# A nanobody against AlgF, mutation by mutation

The starting design is a 116-residue nanobody that lies against the alginate biosynthesis protein AlgF from Azotobacter vinelandii, using its framework as well as CDR2 and CDR3. All structures and outcomes here come from computation, not from an assay.

Target sequence: AGDAALYEAVAPKGSTFVRLYNASNQEVSANVGSINLEDVSPLSSSGFEYLPAGQYSARVGSQNLPVNLSAEHYYTLVTQSGAAPLLVEEPAFKSKQKALLRVQNLSDKPLTLKTADGKTEVVKSVEPKGRGDREINPVKANLALFDGERKVADLKPISLARGEVVCLYVTGTANQLNPVWVKPPVKE

Starting nanobody: EVQLVESGGGLVQPGRSLTLSCAASGFTVSDYLMGWYRQAPGKQRELVAAIIGSNTYYADSVKGRFTISRDNAKNSIYLQMNSLRPEDTALYYCAADRGVGKPDYWGQGTQVTVSS

Backbone model:
């Protein structure tokens, strides 16, 4: 909400929004039309940049990915070691009162987001290649990922503010899940 | 003041082991995504291993041979490197990342050389 709201305040109507999440082990840069998403560290993301909606050949590291970017939509380019880059569409969230907690499951296991103690389901089971959303009140939360009843990953504590979308990107496989919170910096 | 101080590097023969240490001051390691990076001459720096909470990450080239760990009482992280190979030769850095983007803090590095 903080950085995204700032970008939306200056973006022309009809703009599209793109960020890069780097799930590889080396620094990666991307280019899409007029924007550059430079020097994104492993297991980290850039902020969103805006550009006119349309079709582009996105350059992600040394690879190209044709993309069709719709106006007023948010996209995350995802790069992983040994795989082609992906474009993940993140539906816009327009609430001024609530926050959105999103799980993007790019792993090979169904995963449920619960409170860290396992007592409360927060985002219901998300199938591989799926997305799960939960609207919640602004909150600070300690959460964990579960495969059924088995905790498979503790997560960094997070804060969610009004209007904010905070995404958990989960890459990797059953042997090594790589869950990372992806959000712009939060202003206090 | 924030500092990350690596130690434990050296010259070893292939197949041997080393343990690297990173002592942190000015912040609490358990609050950060802590990582070990390495850079060989002429190569891009790469993430080797990372730890946050109970989760660990390993690069494919080291999986099964290297283990990252954290000692909260000593405010330190470690990298146990087993079955070392010449291609593991690099300057190894400790780094801390509390948010998105680039790591917030870096150490000066400790050299590991694997050679006959």
């Amino acid at each position: 909400a903080g950085d995204a709201a700032l970008y939306e305040a200056v973006a022309p109507k009809g703009s599209t929004f793109v960020r890069l999440y780097n799930a590889s082990n080396q620094e990666v840069s991307a280019n899409v039309g007029s924007i550059n998403l430079e020097d994104v560290s492993p297991l980290s993301s850039s902020g969103f940049e805006y550009l006119p909606a349309g079709q582009y050949s996105a350059r992600v590291g040394s690879q190209n990915l044709p993309v069709n970017l719709s106006a007023e939509h948010y996209y995350t380019l995802v790069t992983q070691s040994g795989a082609a880059p992906l474009l993940v569409e993140e539906p816009a969230f327009k609430s001024k009162q609530k926050a959105l907690l999103r799980v993007q499951n790019l792993s090979d296991k169904p995963l449920t987001l619960k409170t860290a103690d396992g007592k409360t389901e927060v985002v219901k089971s998300v199938e591989p290649k799926g997305r799960g959303d939960r609207e919640i009140n602004p909150v600070k939360a300690n959460l964990a990922l579960f495969d059924g009843e088995r905790k498979v990953a503790d997560l960094k504590p997070i804060s969610l503010a009004r209007g904010e979308v905070v995404c958990l990107y989960v890459t990797g496989t059953a042997n090594q899940l790589n869950p990372v919170w992806v959000k712009p910096p939060v202003k206090e | 003041e924030v500092q990350l101080v690596e130690s434990g590097g050296g010259l070893v023969q292939p197949g041997r082991s080393l343990t690297l240490s990173c002592a942190a001051s000015g912040f609490t390691v358990s609050d950060y995504l802590m990582g070990w990076y390495r850079q060989a001459p002429g190569k891009q720096r790469e993430l080797v291993a990372a730890i946050i909470g109970s989760n660990t990450y390993y690069a494919d080239s080291v999986k099964g041979r290297f283990t990252i760990s954290r000692d909260n009482a000593k405010n330190s992280i470690y990298l146990q490197m087993n079955s070392l190979r010449p291609e593991d030769t690099a300057l190894y850095y400790c780094a801390a990342d509390r948010g998105v983007g680039k790591p917030d803090y870096w150490g000066q590095g400790t050299q590991v050389t694997v050679s006959s």

Numbering runs sequentially along each chain and follows no antibody scheme. Framework residues Y37, Q44, E46 and L47 cover the target's N25–E27 loop and its P42 and L43. CDR2 reaches across to target A153–K156, Q176 and N178, while CDR3 sits by target D39, S44, S45 and P185. Each design is compared with its parent, the best design up to that point.

## 1. G101L

G101 in CDR3 hydrogen-bonds through its backbone to target S44 and S45. With leucine here, predicted binding is greatly reduced, and the nanobody has no reliable placement. Glycine probably permits a close approach or a backbone shape that a bulky side chain prevents.

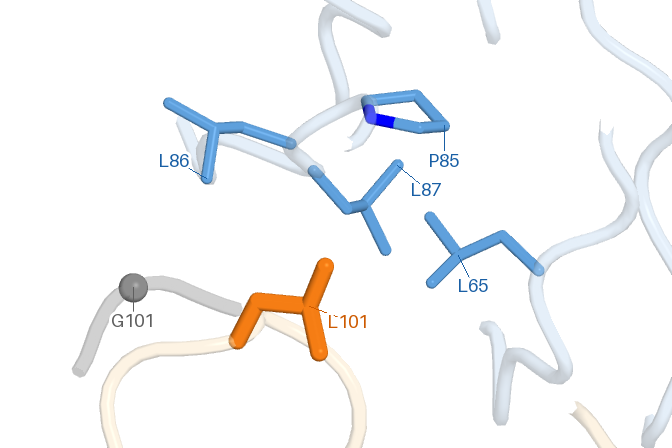
G101L with the old binder laid onto the new pose, showing the old residue in gray, the new one in orange, and target L65, P85, L86 and L87 in blue. These views use one predicted model apiece and draw its polar contacts as dashes; a bond that most other predictions lack is treated as absent in the text.

## 2. D97N/V100T

In CDR3, D97 hydrogen-bonds to target S44 and V100 rests on target P185. Predicted binding is essentially unchanged by the pair, so the parent stays.

N97 keeps the S44 bond, and the backbone of T100 also bonds to S44. Binder G101 trades its S44 bond for one with the S41 backbone, and binder Y58 and K63 settle against target Q176. The mutations could each be neutral, or they could cancel.

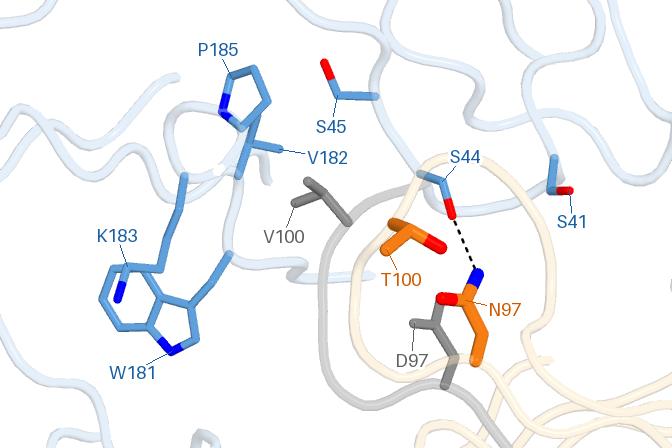
D97N/V100T, with target residues including S41, S44, S45 and P185.

## 3. N55L

N55 in CDR2 lies against target A153 and hydrogen-bonds to the backbone of D154. The leucine variant ranks far lower, and its binding position is uncertain. Leucine is close to asparagine in size but its side chain cannot hydrogen-bond, which suggests that the polar link matters.

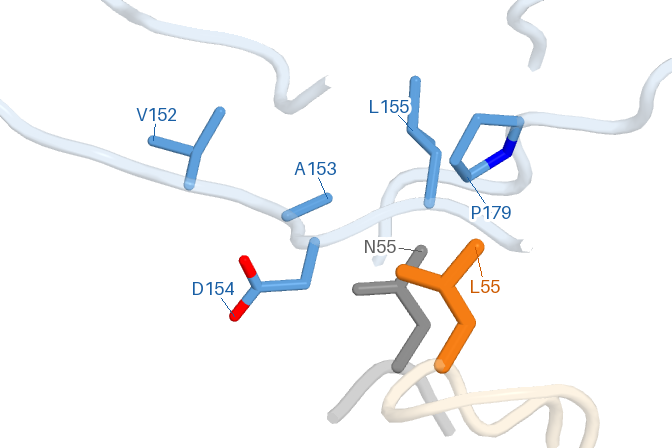
N55L beside target V152–L155 and P179.

## 4. Y57T/G101T

The ring of CDR2's Y57 touches target N25, L43 and N178, while G101 makes its backbone bonds to S44 and S45. When both become threonine, the modelled interface deteriorates severely, leaving no dependable pose. Losing the aromatic surface or crowding the glycine site could each be responsible, and this design cannot separate them.

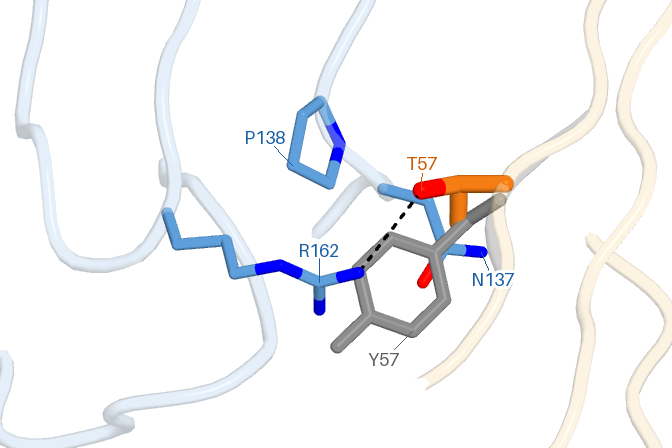
Y57T with target N137, P138 and R162, the old binder laid onto the new pose.

## 5. N55R

Arginine now replaces the asparagine that contacts target A153 and the D154 backbone. This is a much poorer predicted binder, with no convincing placement. Arginine can donate hydrogen bonds, so polarity alone seems insufficient. The site probably needs asparagine's short reach and geometry.

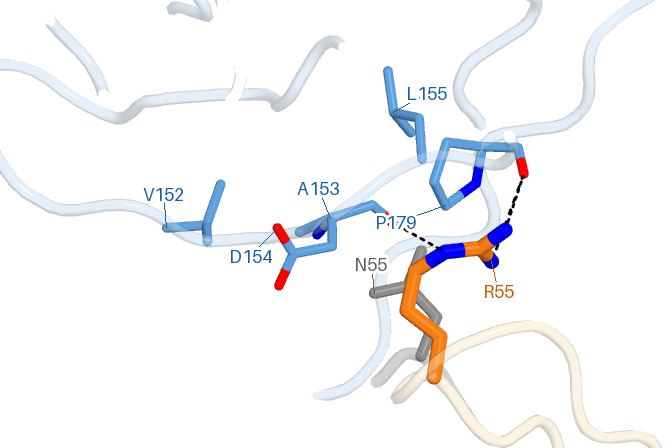
N55R with target V152–L155 and P179.

## 6. K102N

K102 in CDR3 leans against target D39. Changing it to asparagine makes the design rank far worse, and the complex is no longer predicted with confidence. A long, positive side chain plausibly suits the target's acidic E38 and D39 better than a short, neutral one, although the parent shows no salt bridge there.

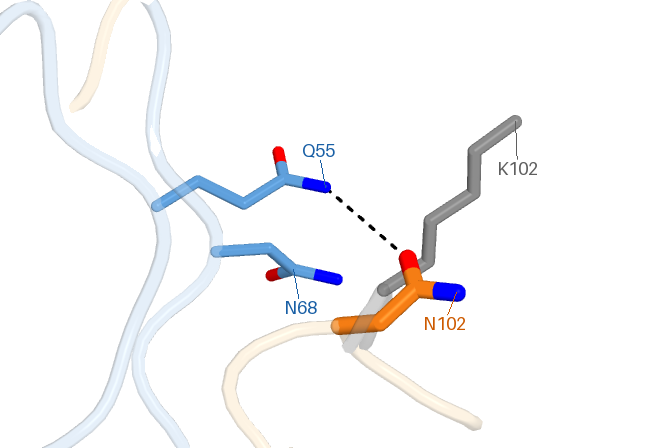
K102N with target Q55 and N68, the old binder laid onto the new pose.

## 7. Y58S/D97W

Y58 in CDR2 bonds through its backbone to target Q176, and D97 bonds to target S44. Predicted binding is sharply reduced in the double mutant.

Both bonds survive, and W97 adds contact with target S41 and a bond to the P42 backbone. However, the pose shifts. Despite gains such as a salt bridge from binder R45 to target E27, binder L47, I52 and G101 lose their contacts with target L43, K156 and S44, respectively. Tryptophan's bulk may displace the nanobody, though Y58S could also contribute.

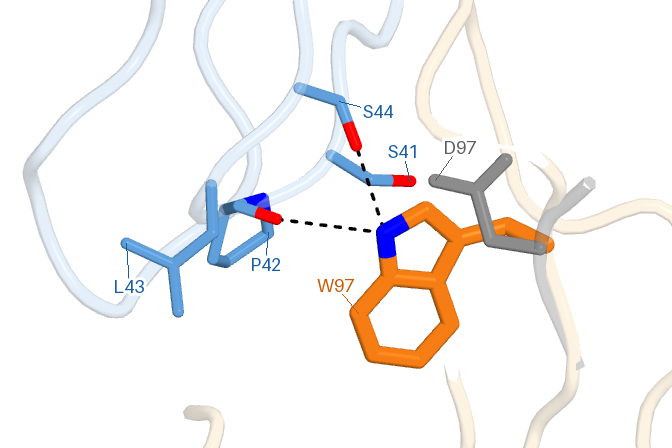
D97W with target S41–S44, the old binder laid onto the new pose.

## 8. N55V/V100P

These mutations replace the asparagine bonded to the target's D154 backbone and the valine resting on its P185. The design ranks far below the parent and finds no trustworthy pose. Valine cannot supply the side-chain hydrogen bond at 55, and proline may distort CDR3, so either could explain the drop.

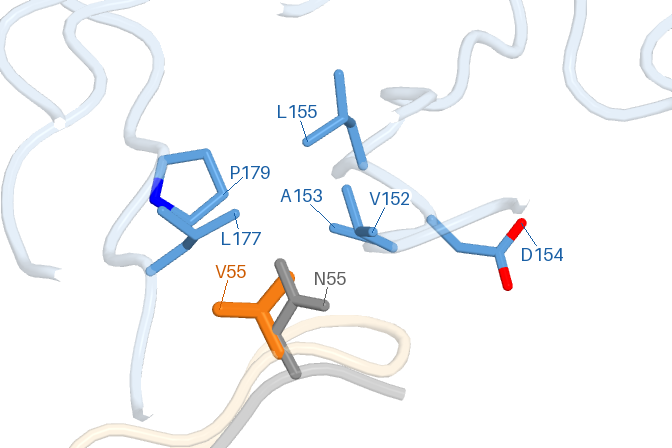
N55V with target V152–L155, L177 and P179.

## 9. D97N

The aspartate bonded to target S44 becomes asparagine, this time with V100 left alone. Predicted binding is improved, and this design becomes the parent.

N97 retains the S44 bond. Binder G101 switches from S44 to the S41 backbone, and binder K63 meets target Q176. A neutral amide may be easier to bury here than a charged carboxylate. The comparison with design 2 implies that V100T offsets the benefit, although the contacts do not show why.

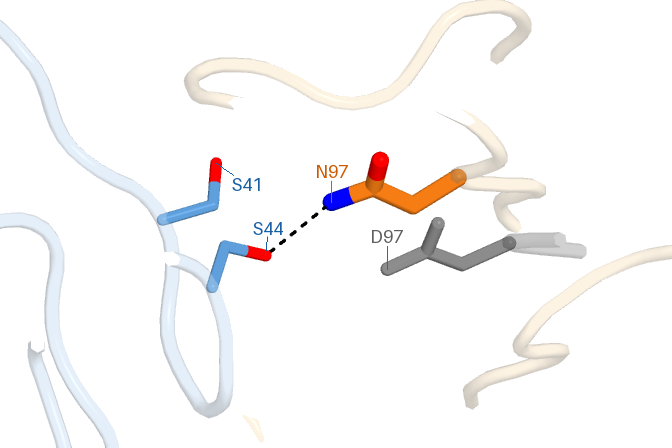
D97N beside target S41 and S44.

## 10. L33F

L33 in CDR1 sits against target L43. With phenylalanine, the design ranks slightly lower, so leucine stays.

F33 still touches L43, and new contacts form with target K156 and N175. However, binder N97, G101 and K63 lose their links to target S44, S41 and Q176, respectively. The larger ring may nudge these neighbours out of position.

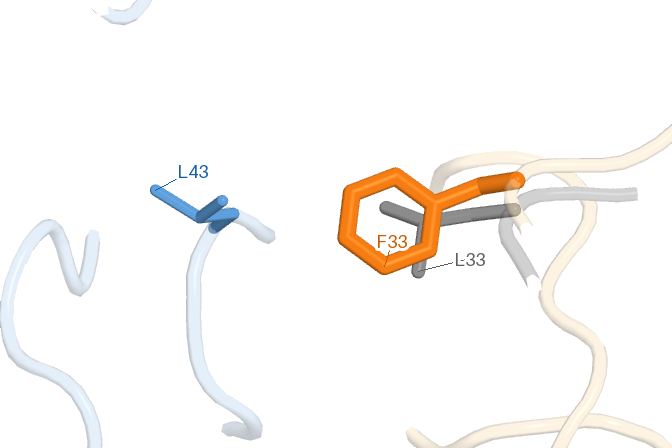
L33F beside target L43.

## 11. N55V/N97D

In the parent, N55 bonds to the target's D154 backbone and N97 to its S44. Putting valine at 55 and restoring aspartate at 97 greatly reduces predicted binding, and the placement becomes unreliable. The reversion presumably gives back the gain of design 9. Valine's share is not isolated, but every design lacking N55 so far has fallen steeply.

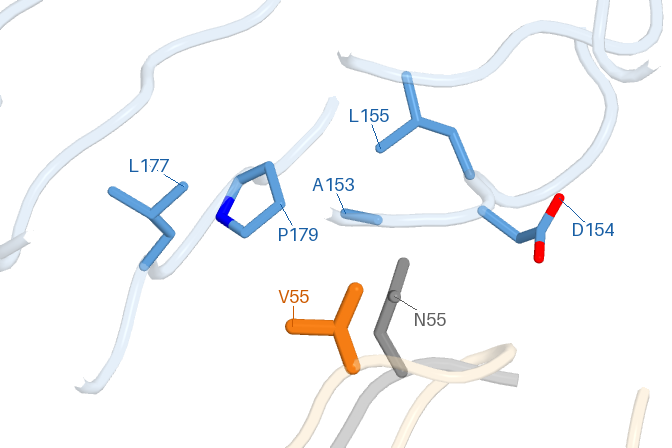
N55V with target A153–L155, L177 and P179.

## 12. I52D/V100H

I52 in CDR2 lies against target K156, while V100 only grazes target S45 in this parent. The modelled interface improves, and both mutations are carried forward.

D52 keeps the K156 contact and adds a salt bridge to it. H100 merely brushes target S44, S45 and V186, and binder K63 gains a hydrogen bond to Q176. Charge pairing is an appealing explanation, but neither mutation is tested alone, so the gain belongs to the pair.

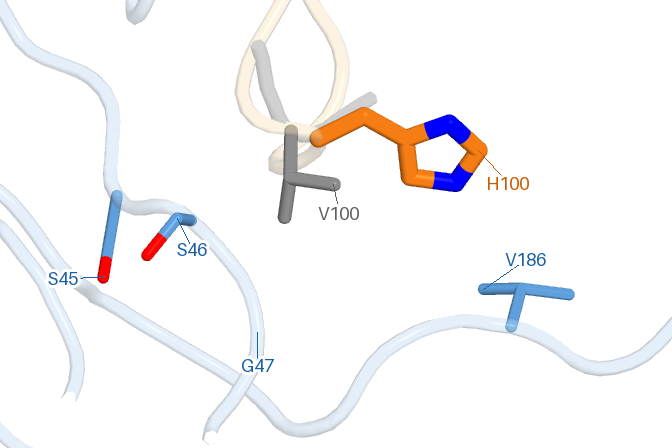
V100H with target S45, S46, G47 and V186.

## 13. P103V

P103 in CDR3 rests against target S41. The valine variant is a better predicted binder and takes over as parent.

The V103 backbone hydrogen-bonds to S41, and binder K102 gains a bond to the backbone of target E38. Binder G101 gives up a bond to S41 but remains paired with its backbone. Proline has no backbone NH and restricts the chain, so replacing it probably lets the loop bond more favourably along this stretch.

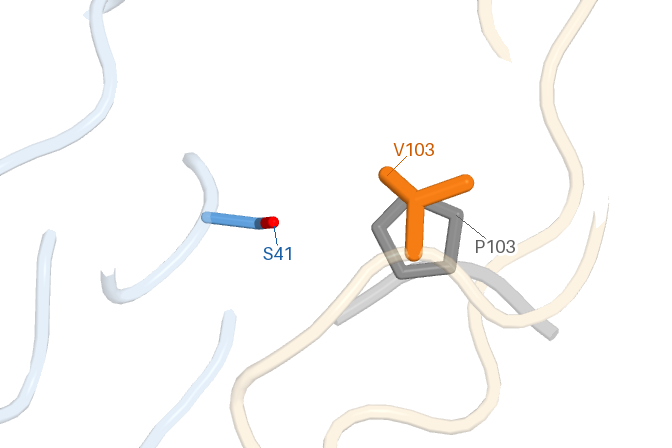
P103V beside target S41.

## 14. S30W

S30 in CDR1 has no consistent contact with the target. With tryptophan there, the design ranks about level with the parent, and the mutation is not kept.

W30 lies against target K156 and bonds to it through its backbone, as does binder D31. CDR2 adds contacts with target D154 and Q176, but binder K102 loses its bond to E38. The gains and the loss may balance, and extra contacts need not mean a higher rank.

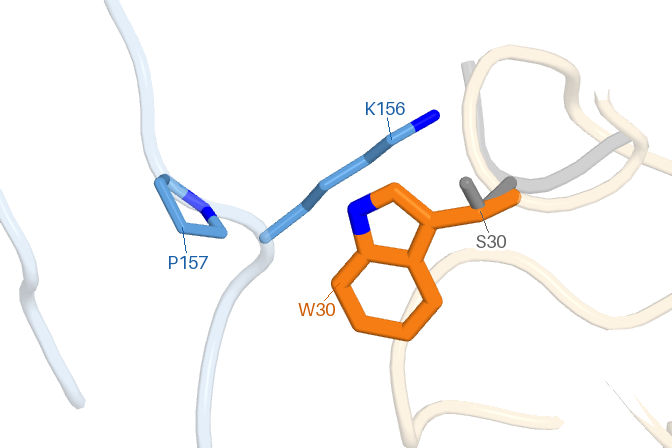
S30W with target K156 and P157.

## The best design and what AlgF wants

Design 13 is the best overall. It carries I52D/D97N/V100H/P103V, ranks far higher than the start and has a confidently predicted interface.

Final nanobody: EVQLVESGGGLVQPGRSLTLSCAASGFTVSDYLMGWYRQAPGKQRELVAAIDGSNTYYADSVKGRFTISRDNAKNSIYLQMNSLRPEDTALYYCAANRGHGKVDYWGQGTQVTVSS

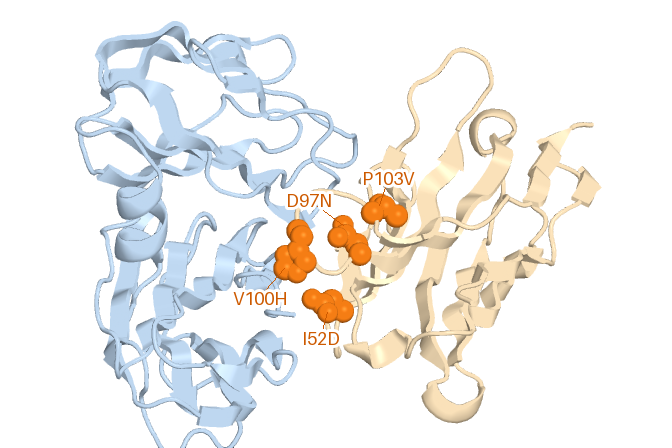
The final complex, with the target in pale blue, the binder in pale orange and the side chains of I52D/D97N/V100H/P103V as orange spheres.

The predictions favor aliphatic and aromatic side chains over target P42 and L43, supplied by binder L33, Y37, L47 and Y57. Beside them, binder Q44 and E46 hydrogen-bond to the target's N25–E27 loop. The framework positions are never varied, so their role is inferred from contacts alone.

In CDR2, they favor asparagine at 55, bonded to the target's D154 backbone. They also favor aspartate at 52, facing target K156, at least in combination with CDR3's H100, which rests on target P185 in the final model.

In CDR3, they favor a small neutral amide at 97, glycine at 101, lysine at 102 and valine over proline at 103. Much of this loop's hold comes from backbone hydrogen bonds to target S41 and S45.

The predictions argue most strongly against replacing N55, enlarging G101 or swapping K102 for asparagine. Phenylalanine at 33 is mildly disfavored. Tryptophan at 97, proline at 100 and smaller residues at 57 or 58 deserve caution, though each appears only in a double mutant.